# Nanobody contacts with the helix and strand face of a DUF167 protein

This site on a DUF167 domain-containing protein from the Patescibacteria group mixes nonpolar side chains with exposed backbone and charges of both signs. A binder must cover the former without stranding polar groups away from water. All structures and binding outcomes described here were computed, and none was measured experimentally.

Target sequence: MDVRVHVKAGARREIFRKVREDLFEISVREEAERNEANARVIELLAAYAGVPQKSVRIITGARSPKKRLRIVQ

Starting nanobody: QVQLVESGGGLVQAGGSLRLSCAASGSIKSIISTGWYRQAPGKQRELVAAIFRSGLILYADSVKGRFTLSRDNAKNTVYLQMNSLKPEDTAVYYCNVASKGAYWGQGTQVTVSS

Structure prediction before any mutation:
């Protein structure tokens, strides 16, 4: 399953909002540098989907606030 | 070693309430999240609710507004208050703690009759 995620890195609060079945809005406190924000997004999506973190990977937009990820179930 | 012990399941009529408890024995380092998953017969295990170290709480869409996850750090226990229960909520409910690995309870049955 592929999902789109709009990410705000370095946010004061962590937010996880499902906009629709394949679109999420996620704010993380981690900064964008050194893939810290990406790692947190993967943690949150993996927990949401009930899968190991290794089953969630970024397909496009690793350096962009608008990302596409694949969740393997 | 850490053990997770669930309690509070049972049989309840639709519209009723139950409160699940999960007590952890021992200490778990570097916890990422604590929460509840459920599995109905013939279905995949799904998230019900999880709380992250940041304080963020995630709920499945099917339970939002009806279920409330809370944590008592002094007792090392998390609770799931389940209100307005529906037959579709019938499942085995599992407590989970995610860290470097995953810790799972044995499960507690919740059965909601019409």
């Amino acid at each position: 399953m592929d999902v789109r995620v709009h990410v705000k890195a370095g946010a004061r609060r962590e937010i996880f909002r499902k906009v629709r079945e394949d679109l999420f809005e996620i704010s993380v406190r981690e900064e964008a540098e050194r893939n810290e924000a990406n790692a947190r997004v993967i943690e949150l999506l993996a927990a949401y989907a009930g899968v190991p973190q290794k089953s969630v990977r970024i397909i496009t937009g690793a350096r962009s606030p608008k990302k596409r990820l694949r969740i393997v179930q | 070693q850490v053990q997770l012990v669930e309690s509070g399941g049972g049989l309840v009529q639709a519209g009723g309430s139950l409160r699940l408890s999960c007590a952890a024995s021992g200490s778990i380092k570097s916890i990422i999240s604590t929460g509840w998953y459920r599995q109905a017969p013939g279905k995949q295990r799904e998230l019900v609710a999880a709380i992250f170290r940041s304080g963020l709480i995630l709920y499945a869409d099917s339970v939002k507004g009806r279920f409330t996850l809370s944590r008592d750090n002094a007792k090392n226990t998390v609770y799931l208050q389940m209100n307005s229960l529906k037959p579709e909520d019938t499942a085995v409910y599992y407590c989970n703690v995610a860290s470097k690995g995953a810790y799972w309870g044995q499960g507690t049955q919740v059965t909601v009759s019409s």

Initially, the binder's CDR2 lay across target E14, F16, L44, A47 and Y48, while framework Y37 hydrogen-bonded to the backbone of target A47. All mutations were in the binder. Each mutant was built from, and compared with, the best design at that point, termed the reference.

## CDR contacts across the site

The first mutant combined L56F, A98L and G101D. In CDR2, L56 had rested against target E14 and F16, whereas A98 and G101 in CDR3 had no stable partners. Computed binding went up, and this mutant became the reference. In a shifted pose, F56 met target E14 and L44, L98 reached target A47, and D101 formed a salt bridge with target K54. Binder I32 and F52 gained target Q53 and R40, respectively, while binder S54 lost its hydrogen bond to target E14. Greater nonpolar burial may have helped, but the contributions were not separated here.

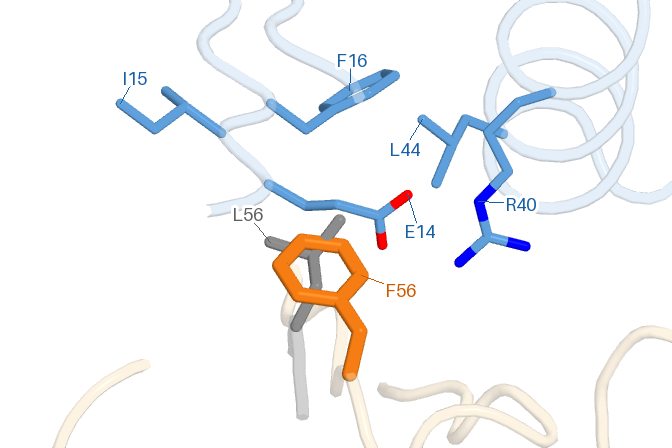
L56F, with the old side chain in gray, the new one in orange, and target E14, I15, F16, R40 and L44 in blue. Here and below, any dashes link polar atoms that lie close in one sampled model; the discussion ignores those that don't recur across predictions.

S33A in CDR1 was paired with K100D in CDR3. S33 had only grazed target A47, as K100 had target P52 and Q53. The mutant scored above the reference and replaced it. A33 and D100 remained marginal contacts, and the salt bridge from binder D101 to target K54 disappeared, so the contacts did not explain the gain.

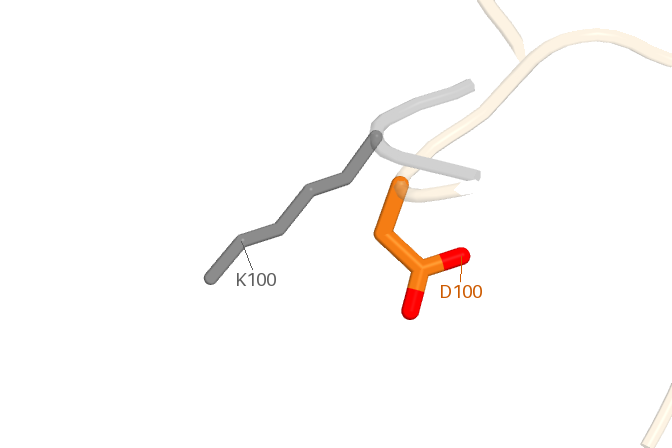
K100D, with no target residue near enough to be drawn.

L98F enlarged a side chain that lay against target helix residues A46 and A47. The result was a far poorer predicted binder and was discarded. F98 contacted target A47, G50 and V51, while binder I32 lost target Q53. The rigid ring may have fitted awkwardly at the helix end.

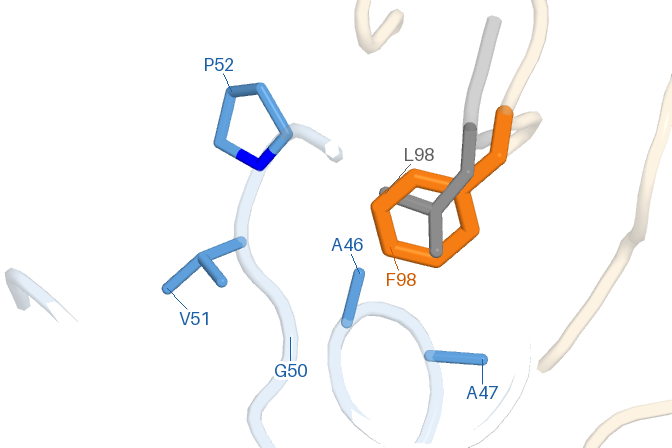
L98F beside target A46, A47, G50, V51 and P52.

I32L, F56W and L98W were introduced together. I32 had contacted target E43 and Q53, F56 target E14 and L44, and L98 target A46 and A47. Computed binding fell sharply, and the reference stood. No reliable pose emerged. Two tryptophans may have crowded the interface, although no single mutation could be blamed.

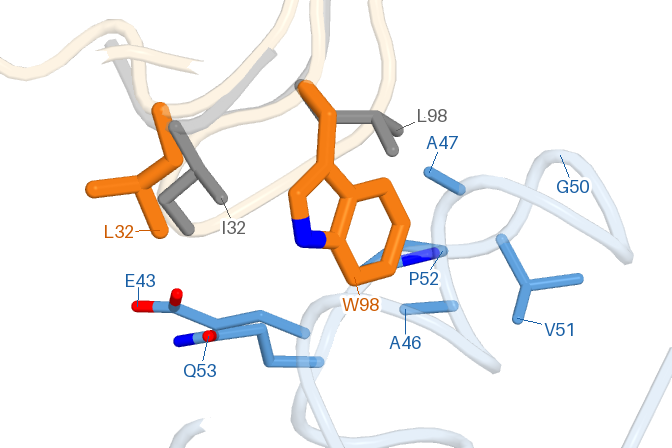
L98W and I32L laid onto the earlier pose, near target E43, A46, A47 and Q53.

## CDR2 over the strand and helix, with CDR3 alongside

F56L restored the starting residue in place of the ring that touched target E14 and L44. This mutant scored far below the reference, so F56 stayed. Leucine only brushed target E14, F16 and L44, and binder F52 lost target R40. The reversion suggested that phenylalanine filled space that leucine could not in this pose.

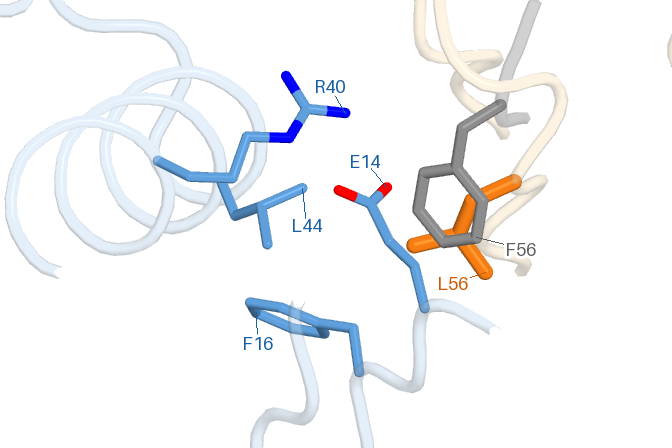
F56L with target E14, F16, R40 and L44.

F56R placed a positive charge at the same position, next to target E14 and L44. By the model, the mutant was far less likely to bind, and it was dropped. Its placement was uncertain. Any attraction to target E14 presumably failed to repay the loss of nonpolar packing.

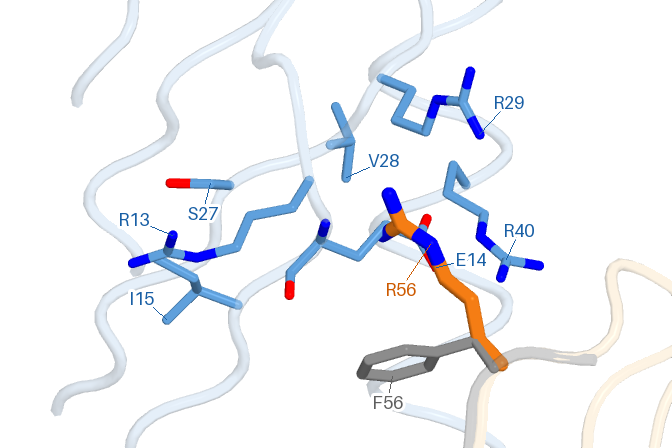
F56R superimposed on the earlier pose, with target residues including R13, E14, R29 and R40.

Another mutant carried F52W, L98N and D100E. F52 had spanned target R40, E43, L44 and A47, L98 had covered target A46 and A47, and D100 had skimmed target P52. Computed binding went down steeply, and none of the mutations was kept. W52 retained only target L44 and A47. N98 hydrogen-bonded to the backbone of target A46 and V51, while binder F56 and A102 gained target F16 and V51, respectively. Poorer helix coverage or the cost of desolvating asparagine may have outweighed these additions.

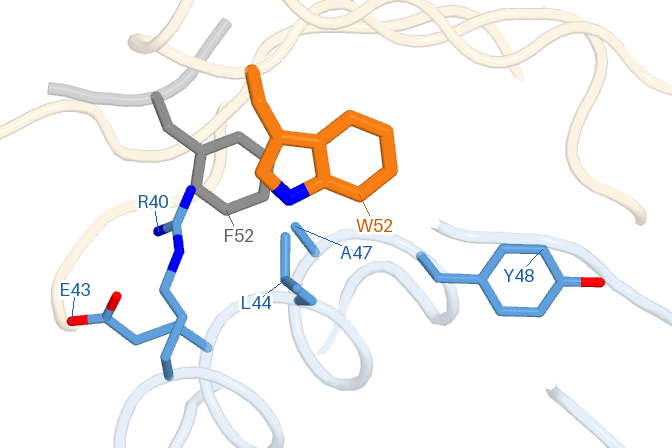
F52W against target R40, E43, L44, A47 and Y48.

L58F put a ring where leucine had contacted target F16 and Y48. It produced a much poorer predicted binder, leaving the reference unchanged. The model could not settle on a pose. Despite its aromatic neighbours, this position may have lacked room for phenylalanine.

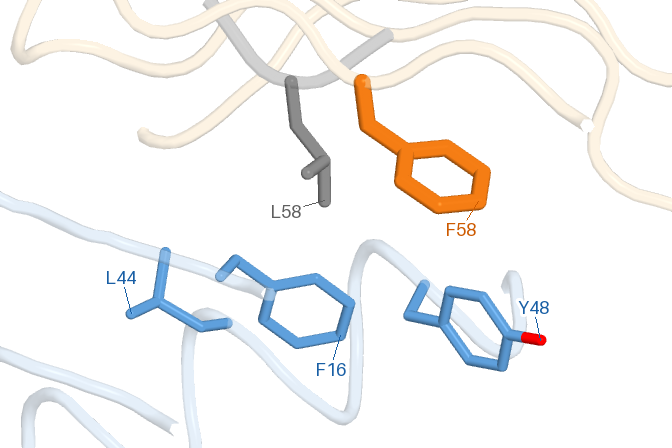
L58F near target F16, L44 and Y48.

F56Y added a hydroxyl to the ring lying against target E14 and L44. The mutant scored far below the reference and was set aside. Without a dependable pose the cause remained uncertain, but the hydroxyl may have clashed or been buried without a hydrogen-bond partner.

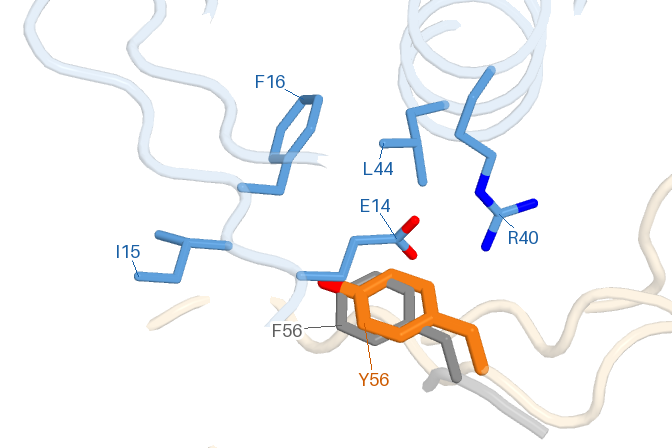
F56Y among target E14, I15, F16, R40 and L44.

F52R and D100E replaced the ring covering target R40, E43, L44 and A47 and lengthened the acid that grazed target P52. The model rated this pair much less likely to bind, and neither was retained. No trustworthy pose was obtained. A charge over the nonpolar helix face was a plausible cause, although F52R was not tested alone.

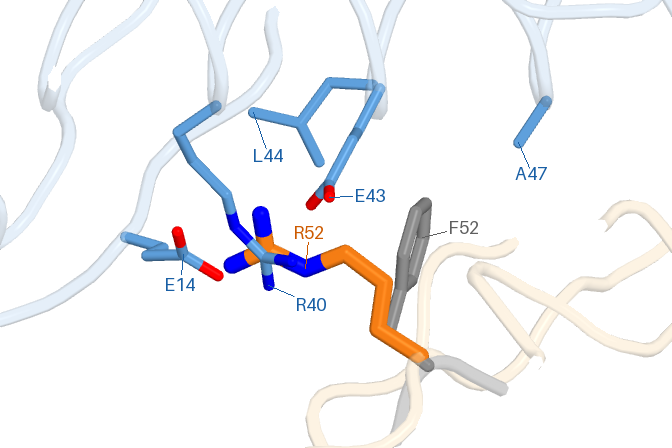
F52R laid onto the earlier pose, with target E14, R40, E43, L44 and A47.

L58I changed the branching of the side chain touching target F16 and Y48. Computed binding rose, making this the new reference. I58 kept both partners, and nearby binder F56 gained target I15 and F16. A different shape at the same volume apparently let CDR2 settle closer to the strand.

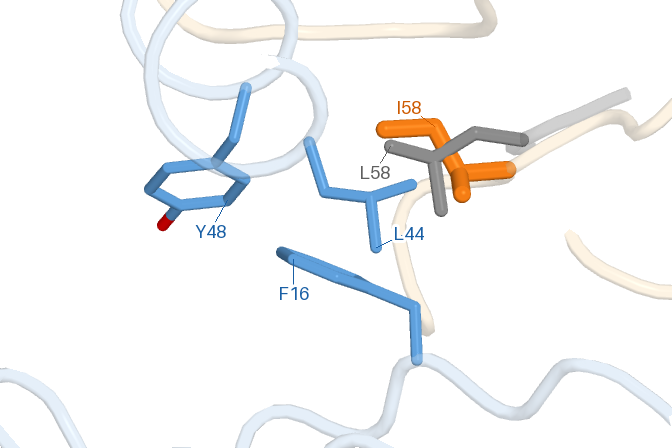
L58I beside target F16, L44 and Y48.

## The helix face and its adjoining loop

L98I made the same exchange at the residue contacting target A46 and A47. It scored about level with the reference, and L98 was kept. I98 lay against target G50 and V51 instead, suggesting a trade between comparable nonpolar contacts.

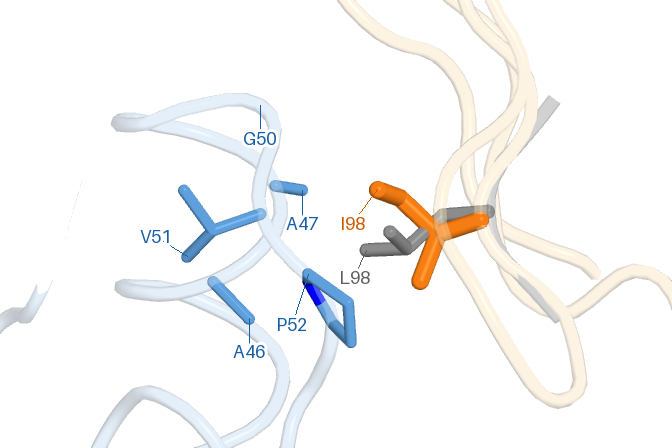
L98I with target A46, A47, G50, V51 and P52.

F52V shortened a side chain that by then touched target R40, L44 and A47. Computed binding was essentially unchanged, so the reference remained. V52 met target E43 and L44. Binder I58 exchanged target Y48 for L44, and binder L98 moved from target A46 and A47 to G50. The ring at position 52 thus appeared dispensable.

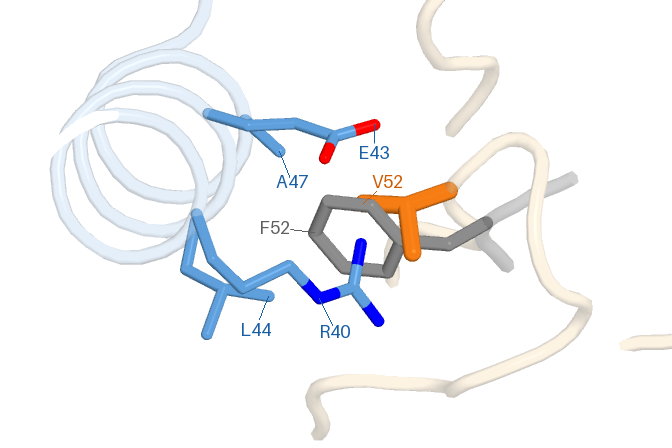
F52V facing target R40, E43, L44 and A47.

F52L offered leucine to the same target residues, R40, L44 and A47. This was a better predicted binder and became the reference. L52 contacted target E43, L44 and A47. Binder L98 traded target A46 for G50, and binder I58 lost target Y48. Leucine may have fitted the helix better than a ring while keeping the reach to target A47 that valine lacked.

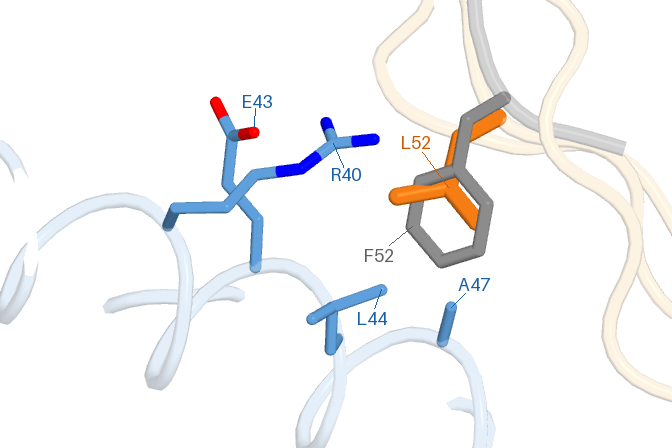
F52L against target R40, E43, L44 and A47.

## The strand edge and the CDR3 rim

F56K substituted a flexible cation for the ring now contacting target E14, I15, F16 and L44. Computed binding dropped greatly, and F56 was retained. The mutant could not be placed reliably. As with arginine, a charged group probably could not substitute for the ring's packing.

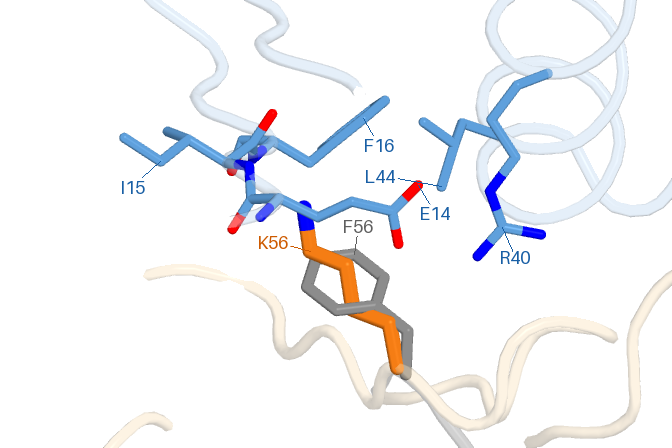
F56K superimposed on the earlier pose, near target E14, I15, F16, R40 and L44.

D101Q neutralized a residue in glancing contact with target P52 and K54. By the model, the mutant was about as likely to bind as the reference, which was kept. Q101 only skimmed target P52, consistent with a peripheral position where the negative charge mattered little.

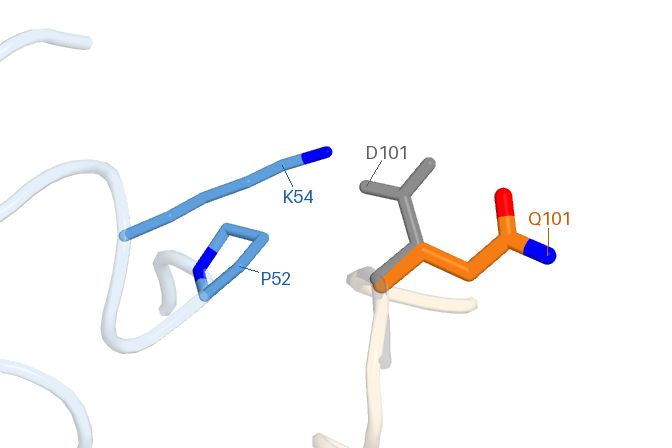
D101Q near target P52 and K54.

## The whole interface

The best design was the reference established by F52L. It carried S33A, F52L, L56F, L58I, A98L, K100D and G101D, scored far above the starting nanobody, and had a confidently predicted interface.

Final sequence: QVQLVESGGGLVQAGGSLRLSCAASGSIKSIIATGWYRQAPGKQRELVAAILRSGFIIYADSVKGRFTLSRDNAKNTVYLQMNSLKPEDTAVYYCNVLSDDAYWGQGTQVTVSS

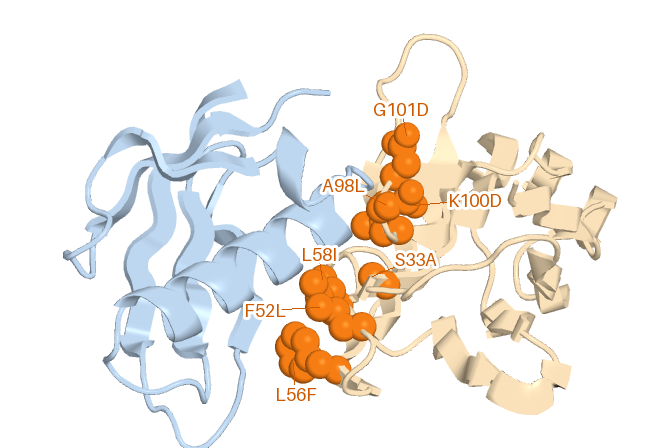
The final complex, with the target in pale blue, the binder in pale orange and side chains that differ from the start as orange spheres.

The predictions favored closely fitted nonpolar side chains in CDR2. Binder position 56 was best served by phenylalanine, against target E14, I15, F16 and L44. Position 58 favored isoleucine beside target F16, and position 52 favored leucine on target E43, L44 and A47. In CDR3, position 98 accepted leucine or isoleucine where the target helix gave way to a loop.

Around this core, binder I32 contacted target E43 and Q53, and binder S54 hydrogen-bonded to target R40. Binder Y37 kept its hydrogen bond to the backbone of target A47, while binder L47, A102 and W104 lay against target Y48, P52 and G50, respectively. None of these supporting residues was varied alone.

The predictions disfavored leucine, tyrosine or a positive charge at binder position 56, and phenylalanine at 58 or 98. Tryptophan at 52, 56 or 98, arginine at 52 and asparagine at 98 were suspect, but appeared only in combinations. Overall, the model favored matching the shape of the target's nonpolar surface over simply adding bulk or polar contacts.